Changing a nanobody against CheX

The target is the chemotaxis phosphatase CheX from Anaerosporobacter.

Target sequence: MNQLTLDVGELFINIYKEVTAYLSCVELKDVLPFEVEGDCISGRIETKPDAPYDLVLFCCMSQELAKQIVNDMSNGNVSSQEDIIIYIKEYINIASGRAVSTINNHIGKSARFCIPEVQNGKLDIGATDRYESYASVFFRSEYGEMILKVAYTINCCLKLTDRV

Starting nanobody, numbered sequentially along its chain: QVQLVESGGGLVQPGGSLRLSCVASGFTFGKNSNPYRGWFRQAPGKEREGLSLIDGGSGSYTSYSDSVKGRFTISRDNAKNTVYLQMNSLKPEDTAVYYCVAIRDSFYDTPFYWGQGTQVTVSS

All structures and binding changes here come from computed predictions for each variant, not from measurements.

1. What do F107Q and F112L, both in the binder's CDR3, do together? Result: the variant ranks far worse than the starting design. Binder F107 nestles among target residues including F58, I125, Y134 and A151, while F112 rests against target F34 and E35. The variant cannot be placed reliably on the target. A polar glutamine probably suits the largely hydrophobic patch around 107 poorly, though either change could be responsible.

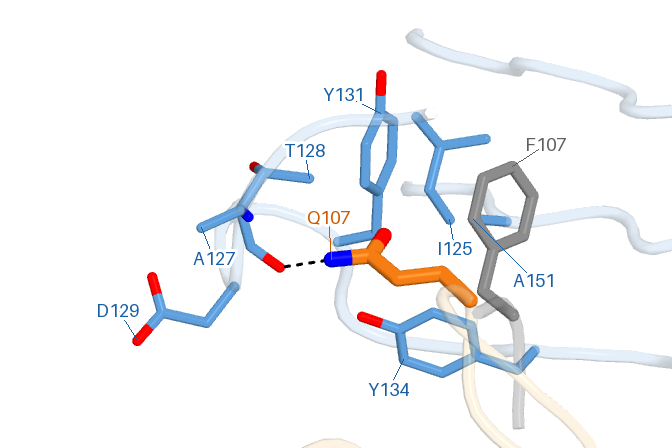
F107Q near target I125, T128, Y134 and A151, with the old side chain gray, the new one orange and target residues blue. The close-ups each come from a single predicted structure, whose polar contacts are dashed; the text goes by what most predictions agree on, which may be fewer bonds.

2. How does N34R in CDR1 fare alongside S106T in CDR3? Result: the pair scores below the starting design. Binder N34 lies against target Y134 and hydrogen-bonds to S136, whereas the longer arginine finds no lasting partner. T106 keeps the backbone hydrogen bond to target K149 but loses the one to Y134, and binder N32 lets go of the target's Y131 backbone.

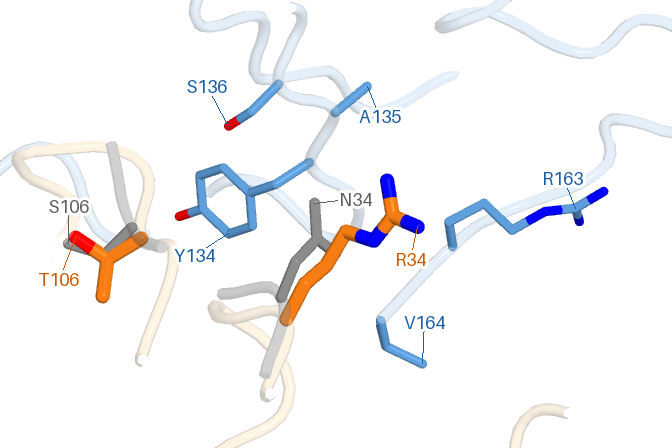
N34R and S106T, with target Y134, A135 and S136.

3. What happens with F107L in CDR3? Result: it is predicted to stabilize the complex relative to the start, and becomes the current lead. Leucine keeps contact with target F58, I125, T128, Y134 and K149 while giving up V56, V150 and A151. Next door, binder Y108 gains a hydrogen bond to target T128. A smaller side chain that is still hydrophobic may let the loop settle more comfortably.

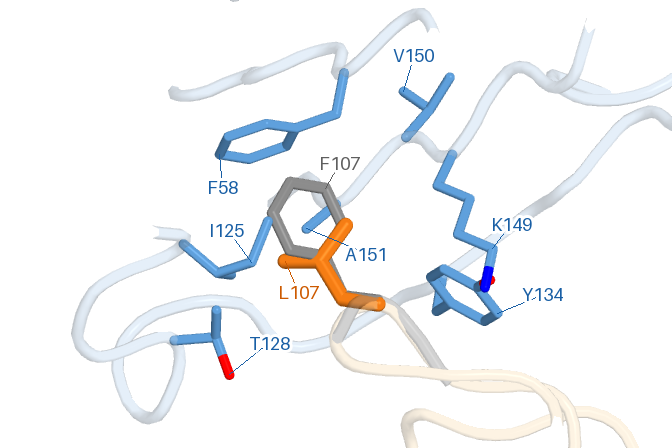
F107L among target F58, I125, T128, Y134 and K149.

4. With L107 carried forward, what do S33R in CDR1 and D105Q in CDR3 do? Result: this variant scores far below the current lead. Binder S33 only grazes target Y134, but D105 hydrogen-bonds to Y134 and S136, lies against Y134 and F138, and forms a salt bridge with K149. No dependable binding arrangement emerges. Neutral glutamine cannot make that salt bridge, a plausible cost, although the bulky arginine may contribute.

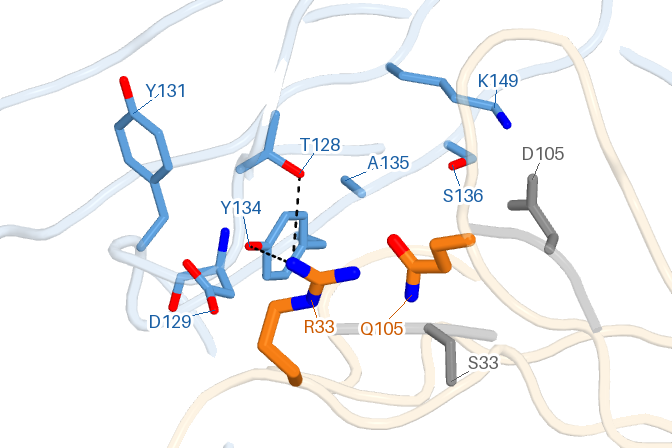
S33R and D105Q, with target Y131, Y134, S136 and K149.

5. What about S33G alone in CDR1? Result: it ranks far worse than the current lead. Glycine brushes target Y134 just as serine does, but its neighbors lose hydrogen bonds: binder N32 to the target's Y131 backbone, and binder N34 to target S136. Glycine's flexibility may loosen the loop that positions them.

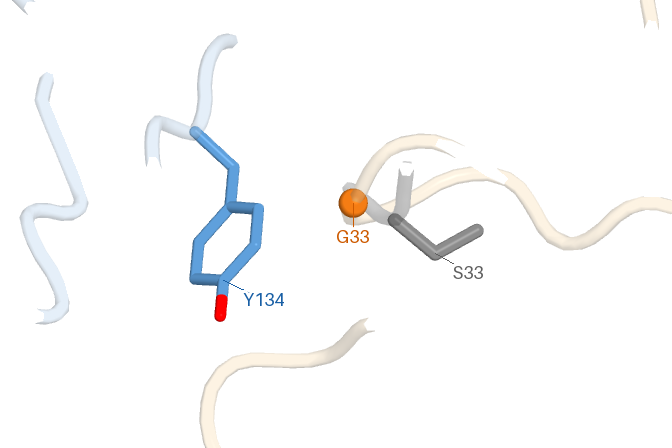
S33G beside target Y134.

6. How do N32L in CDR1 and D105V in CDR3 compare with the current lead? Result: they are predicted to destabilize the complex greatly. In the lead, binder N32 hydrogen-bonds to the target's Y131 backbone, and D105 engages target Y134, S136 and K149. Neither new side chain can form hydrogen bonds or salt bridges. The variant's placement is uncertain, and it does not separate the two effects.

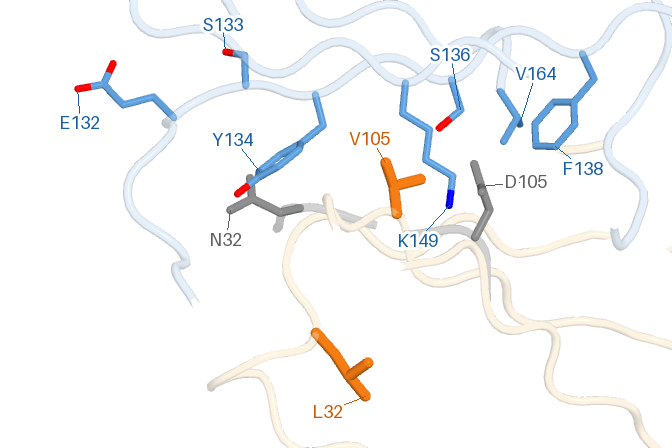
N32L and D105V, with target E132, Y134, S136 and K149.

7. What follows from L53Y in CDR2 with S106W in CDR3? Result: the pair ranks far worse than the current lead. Binder L53 touches the target's loop residue L32, and the S106 backbone hydrogen-bonds to target Y134 and K149. Large aromatic rings might crowd either spot, but there is no trustworthy arrangement to show which.

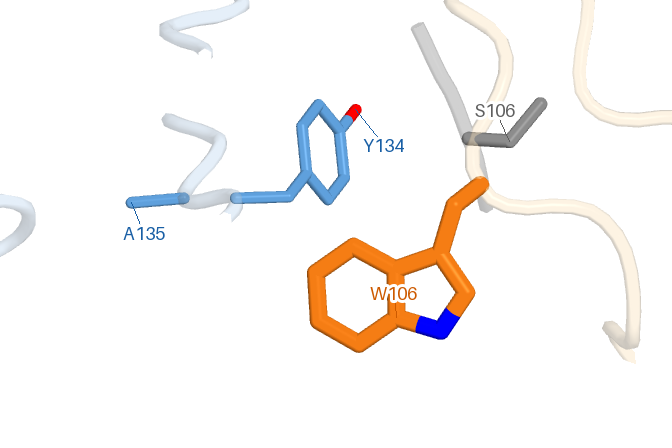
S106W laid onto the earlier design's pose, near target Y134 and A135.

8. Where does N32R in CDR1 land? Result: it scores below the current lead. Arginine trades the hydrogen bond to the target's Y131 backbone for one to the D129 backbone, and leans on Y134. Meanwhile, binder N34 loses its bond to target S136, and D105 loses both its bond and its packing with Y134. The new contacts seem to come at the expense of more useful ones.

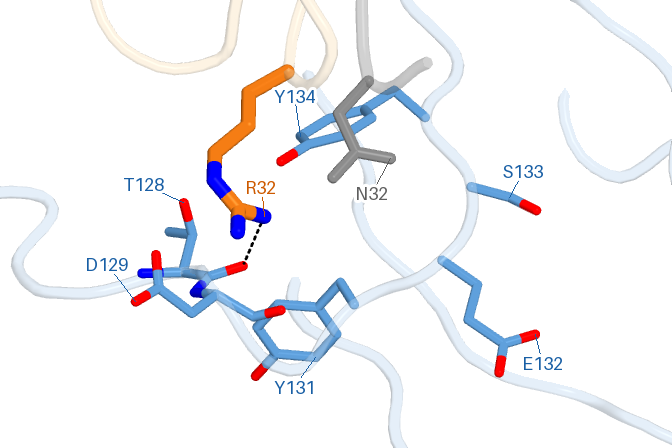
N32R with target D129, Y131 and Y134.

9. What does K31R do in CDR1? Result: it ranks about level with the current lead and is not kept. Binder K31 only skims target Y131 and E132, and arginine makes no persistent contact. Exchanging one positive side chain for another appears to matter little while the position is so loosely engaged.

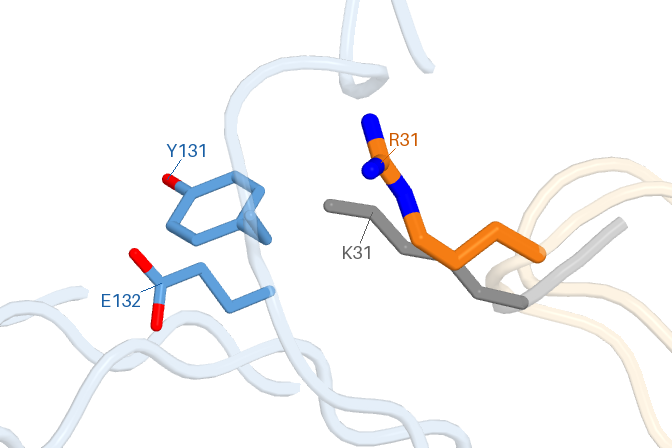
K31R near target Y131 and E132.

10. How does D105T in CDR3 fare by itself? Result: the change is predicted to destabilize the complex severely relative to the current lead. Aspartate ties together target Y134, S136 and K149, all on strands, and with threonine the binder has no convincing placement. Threonine can hydrogen-bond but is uncharged and branched close to the backbone, suggesting that the site needs aspartate's charge, shape or both.

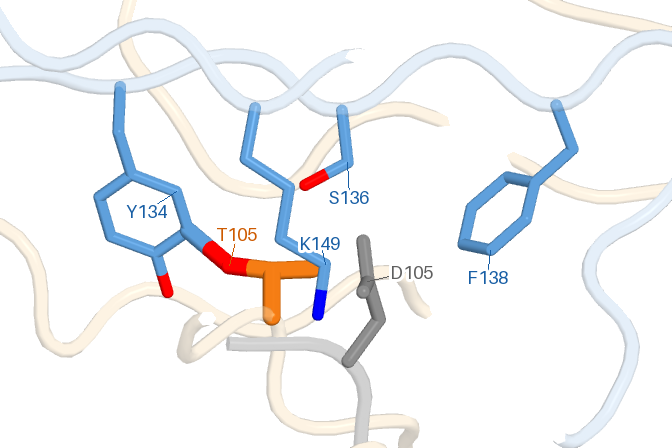
D105T with target Y134, S136, F138 and K149.

11. What is the effect of Y36V in CDR1 with Y61V in CDR2? Result: the variant scores far below the current lead. Both binder tyrosines rest on one target loop, Y36 against P33 and Y61 against L32. Valine may be too short to reach it, but the variant's position is unresolved and neither change is tested alone.

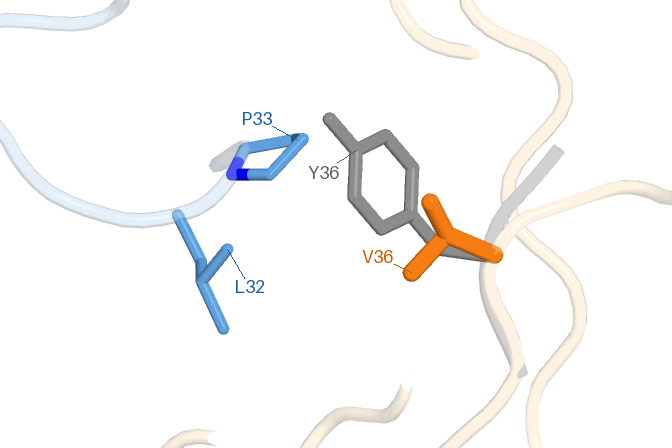
Y36V laid onto the earlier design's pose, beside target L32 and P33.

12. What about D105E in CDR3? Result: against the current lead, it ranks far worse. Glutamate retains the charge that pairs binder D105 with target K149, yet no reliable complex emerges. Charge alone therefore seems insufficient. The extra methylene may keep the carboxylate from meeting target Y134, S136 and K149 at once.

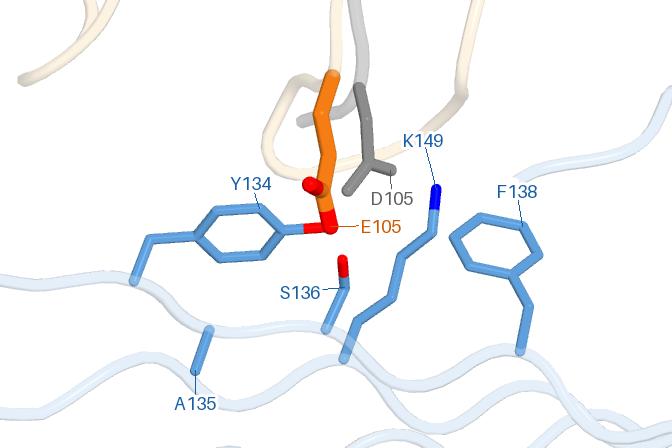
D105E laid onto the earlier design's pose, with target Y134, S136, F138 and K149.

13. What happens when K31R and N32L are combined in CDR1? Result: the pair scores above the current lead and replaces it, with L107 retained. Binder L32 now spreads against target T128, Y131, E132, S133 and Y134. R31, where lysine scarcely made contact, hydrogen-bonds to the target backbone at T128 and Y131. Some contacts go: binder N34's bond to target S136, L107's packing against T128, and Y108's bond to the G126 backbone. Since K31R alone makes little difference, the gain appears to need leucine, perhaps with arginine taking over the bond that N32 made to Y131.

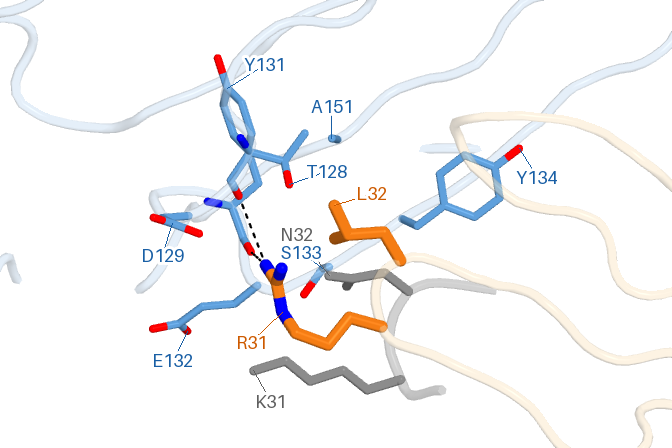
K31R and N32L, with target T128, Y131, E132, S133 and Y134.

14. With R31, L32 and L107 in the binder, what do Y36L in CDR1 and Y108R in CDR3 do? Result: they are predicted to destabilize the complex sharply compared with the current lead. Binder Y36 sits against target P33, while Y108 lies on I125 and hydrogen-bonds to T128. Losing either ring could cost packing, but the variant is too uncertainly placed to tell.

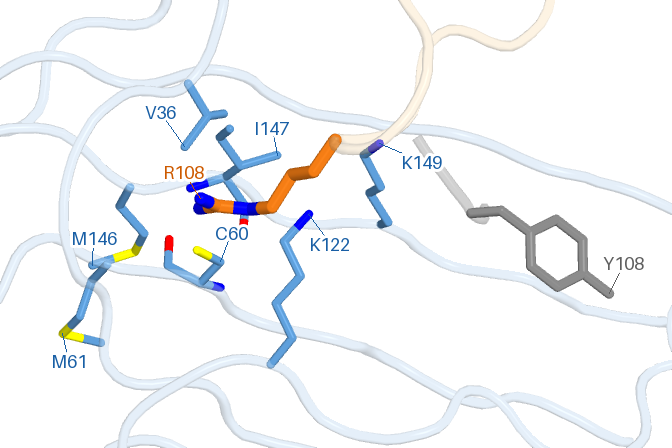
Y108R laid onto the earlier design's pose, with target residues including K122, M146, I147 and K149.

15. How does S60G in CDR2 fare with S106T in CDR3? Result: this variant ranks far worse than the current lead. Binder position 60 has no lasting target contact before or after, and T106 keeps the backbone hydrogen bonds to target Y134 and K149. The contacts do not explain the drop. S106T also appears in variant 2, but never alone.

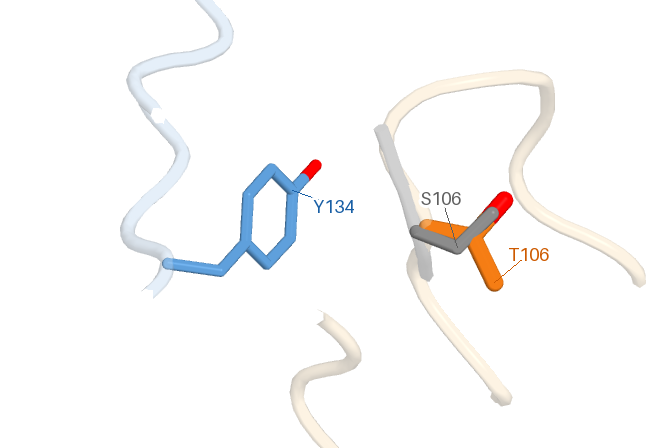
S106T beside target Y134.

The best design overall is variant 13, carrying K31R, N32L and F107L. It ranks far better than the start, and its interface is predicted with confidence.

Final sequence: QVQLVESGGGLVQPGGSLRLSCVASGFTFGRLSNPYRGWFRQAPGKEREGLSLIDGGSGSYTSYSDSVKGRFTISRDNAKNTVYLQMNSLKPEDTAVYYCVAIRDSLYDTPFYWGQGTQVTVSS

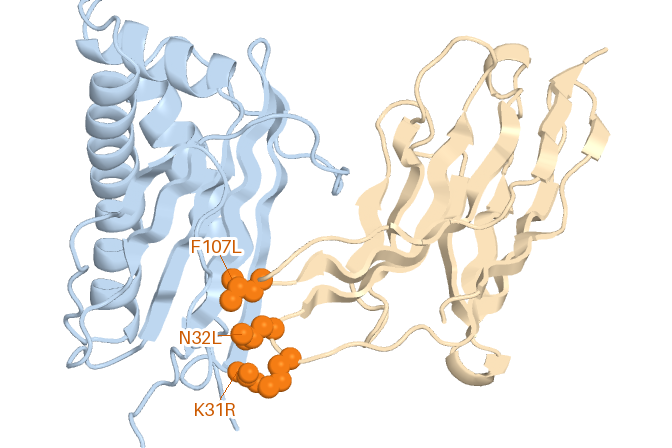
The whole final complex, with the target pale blue, the binder pale orange and the side chains that differ from the start as orange spheres.

The predictions favor a binder whose CDR3 grips the target strands around Y134 and K149. The clearest preference is for aspartate at binder position 105, where even glutamate scores far lower. Position 107 suits a hydrophobic side chain, with leucine preferred to phenylalanine. Around them, the S106 and D109 backbones and T110 hydrogen-bond to target K149, and Y108 reaches target I125 and T128.

In CDR1, the favored combination is leucine at 32 for packing, arginine at 31 for bonds to the target backbone, and serine retained at 33. Binder Y36, L53 and F112 supply aromatic or hydrophobic cover for the target loop from L32 to E35.

The predictions argue against replacing binder D105, and against glycine at 33 or arginine at 32. Changes at 34, 36, 53, 60, 61, 106, 108 and 112 appear only in pairs that rank lower, so keeping those residues is prudent, though their individual importance remains uncertain.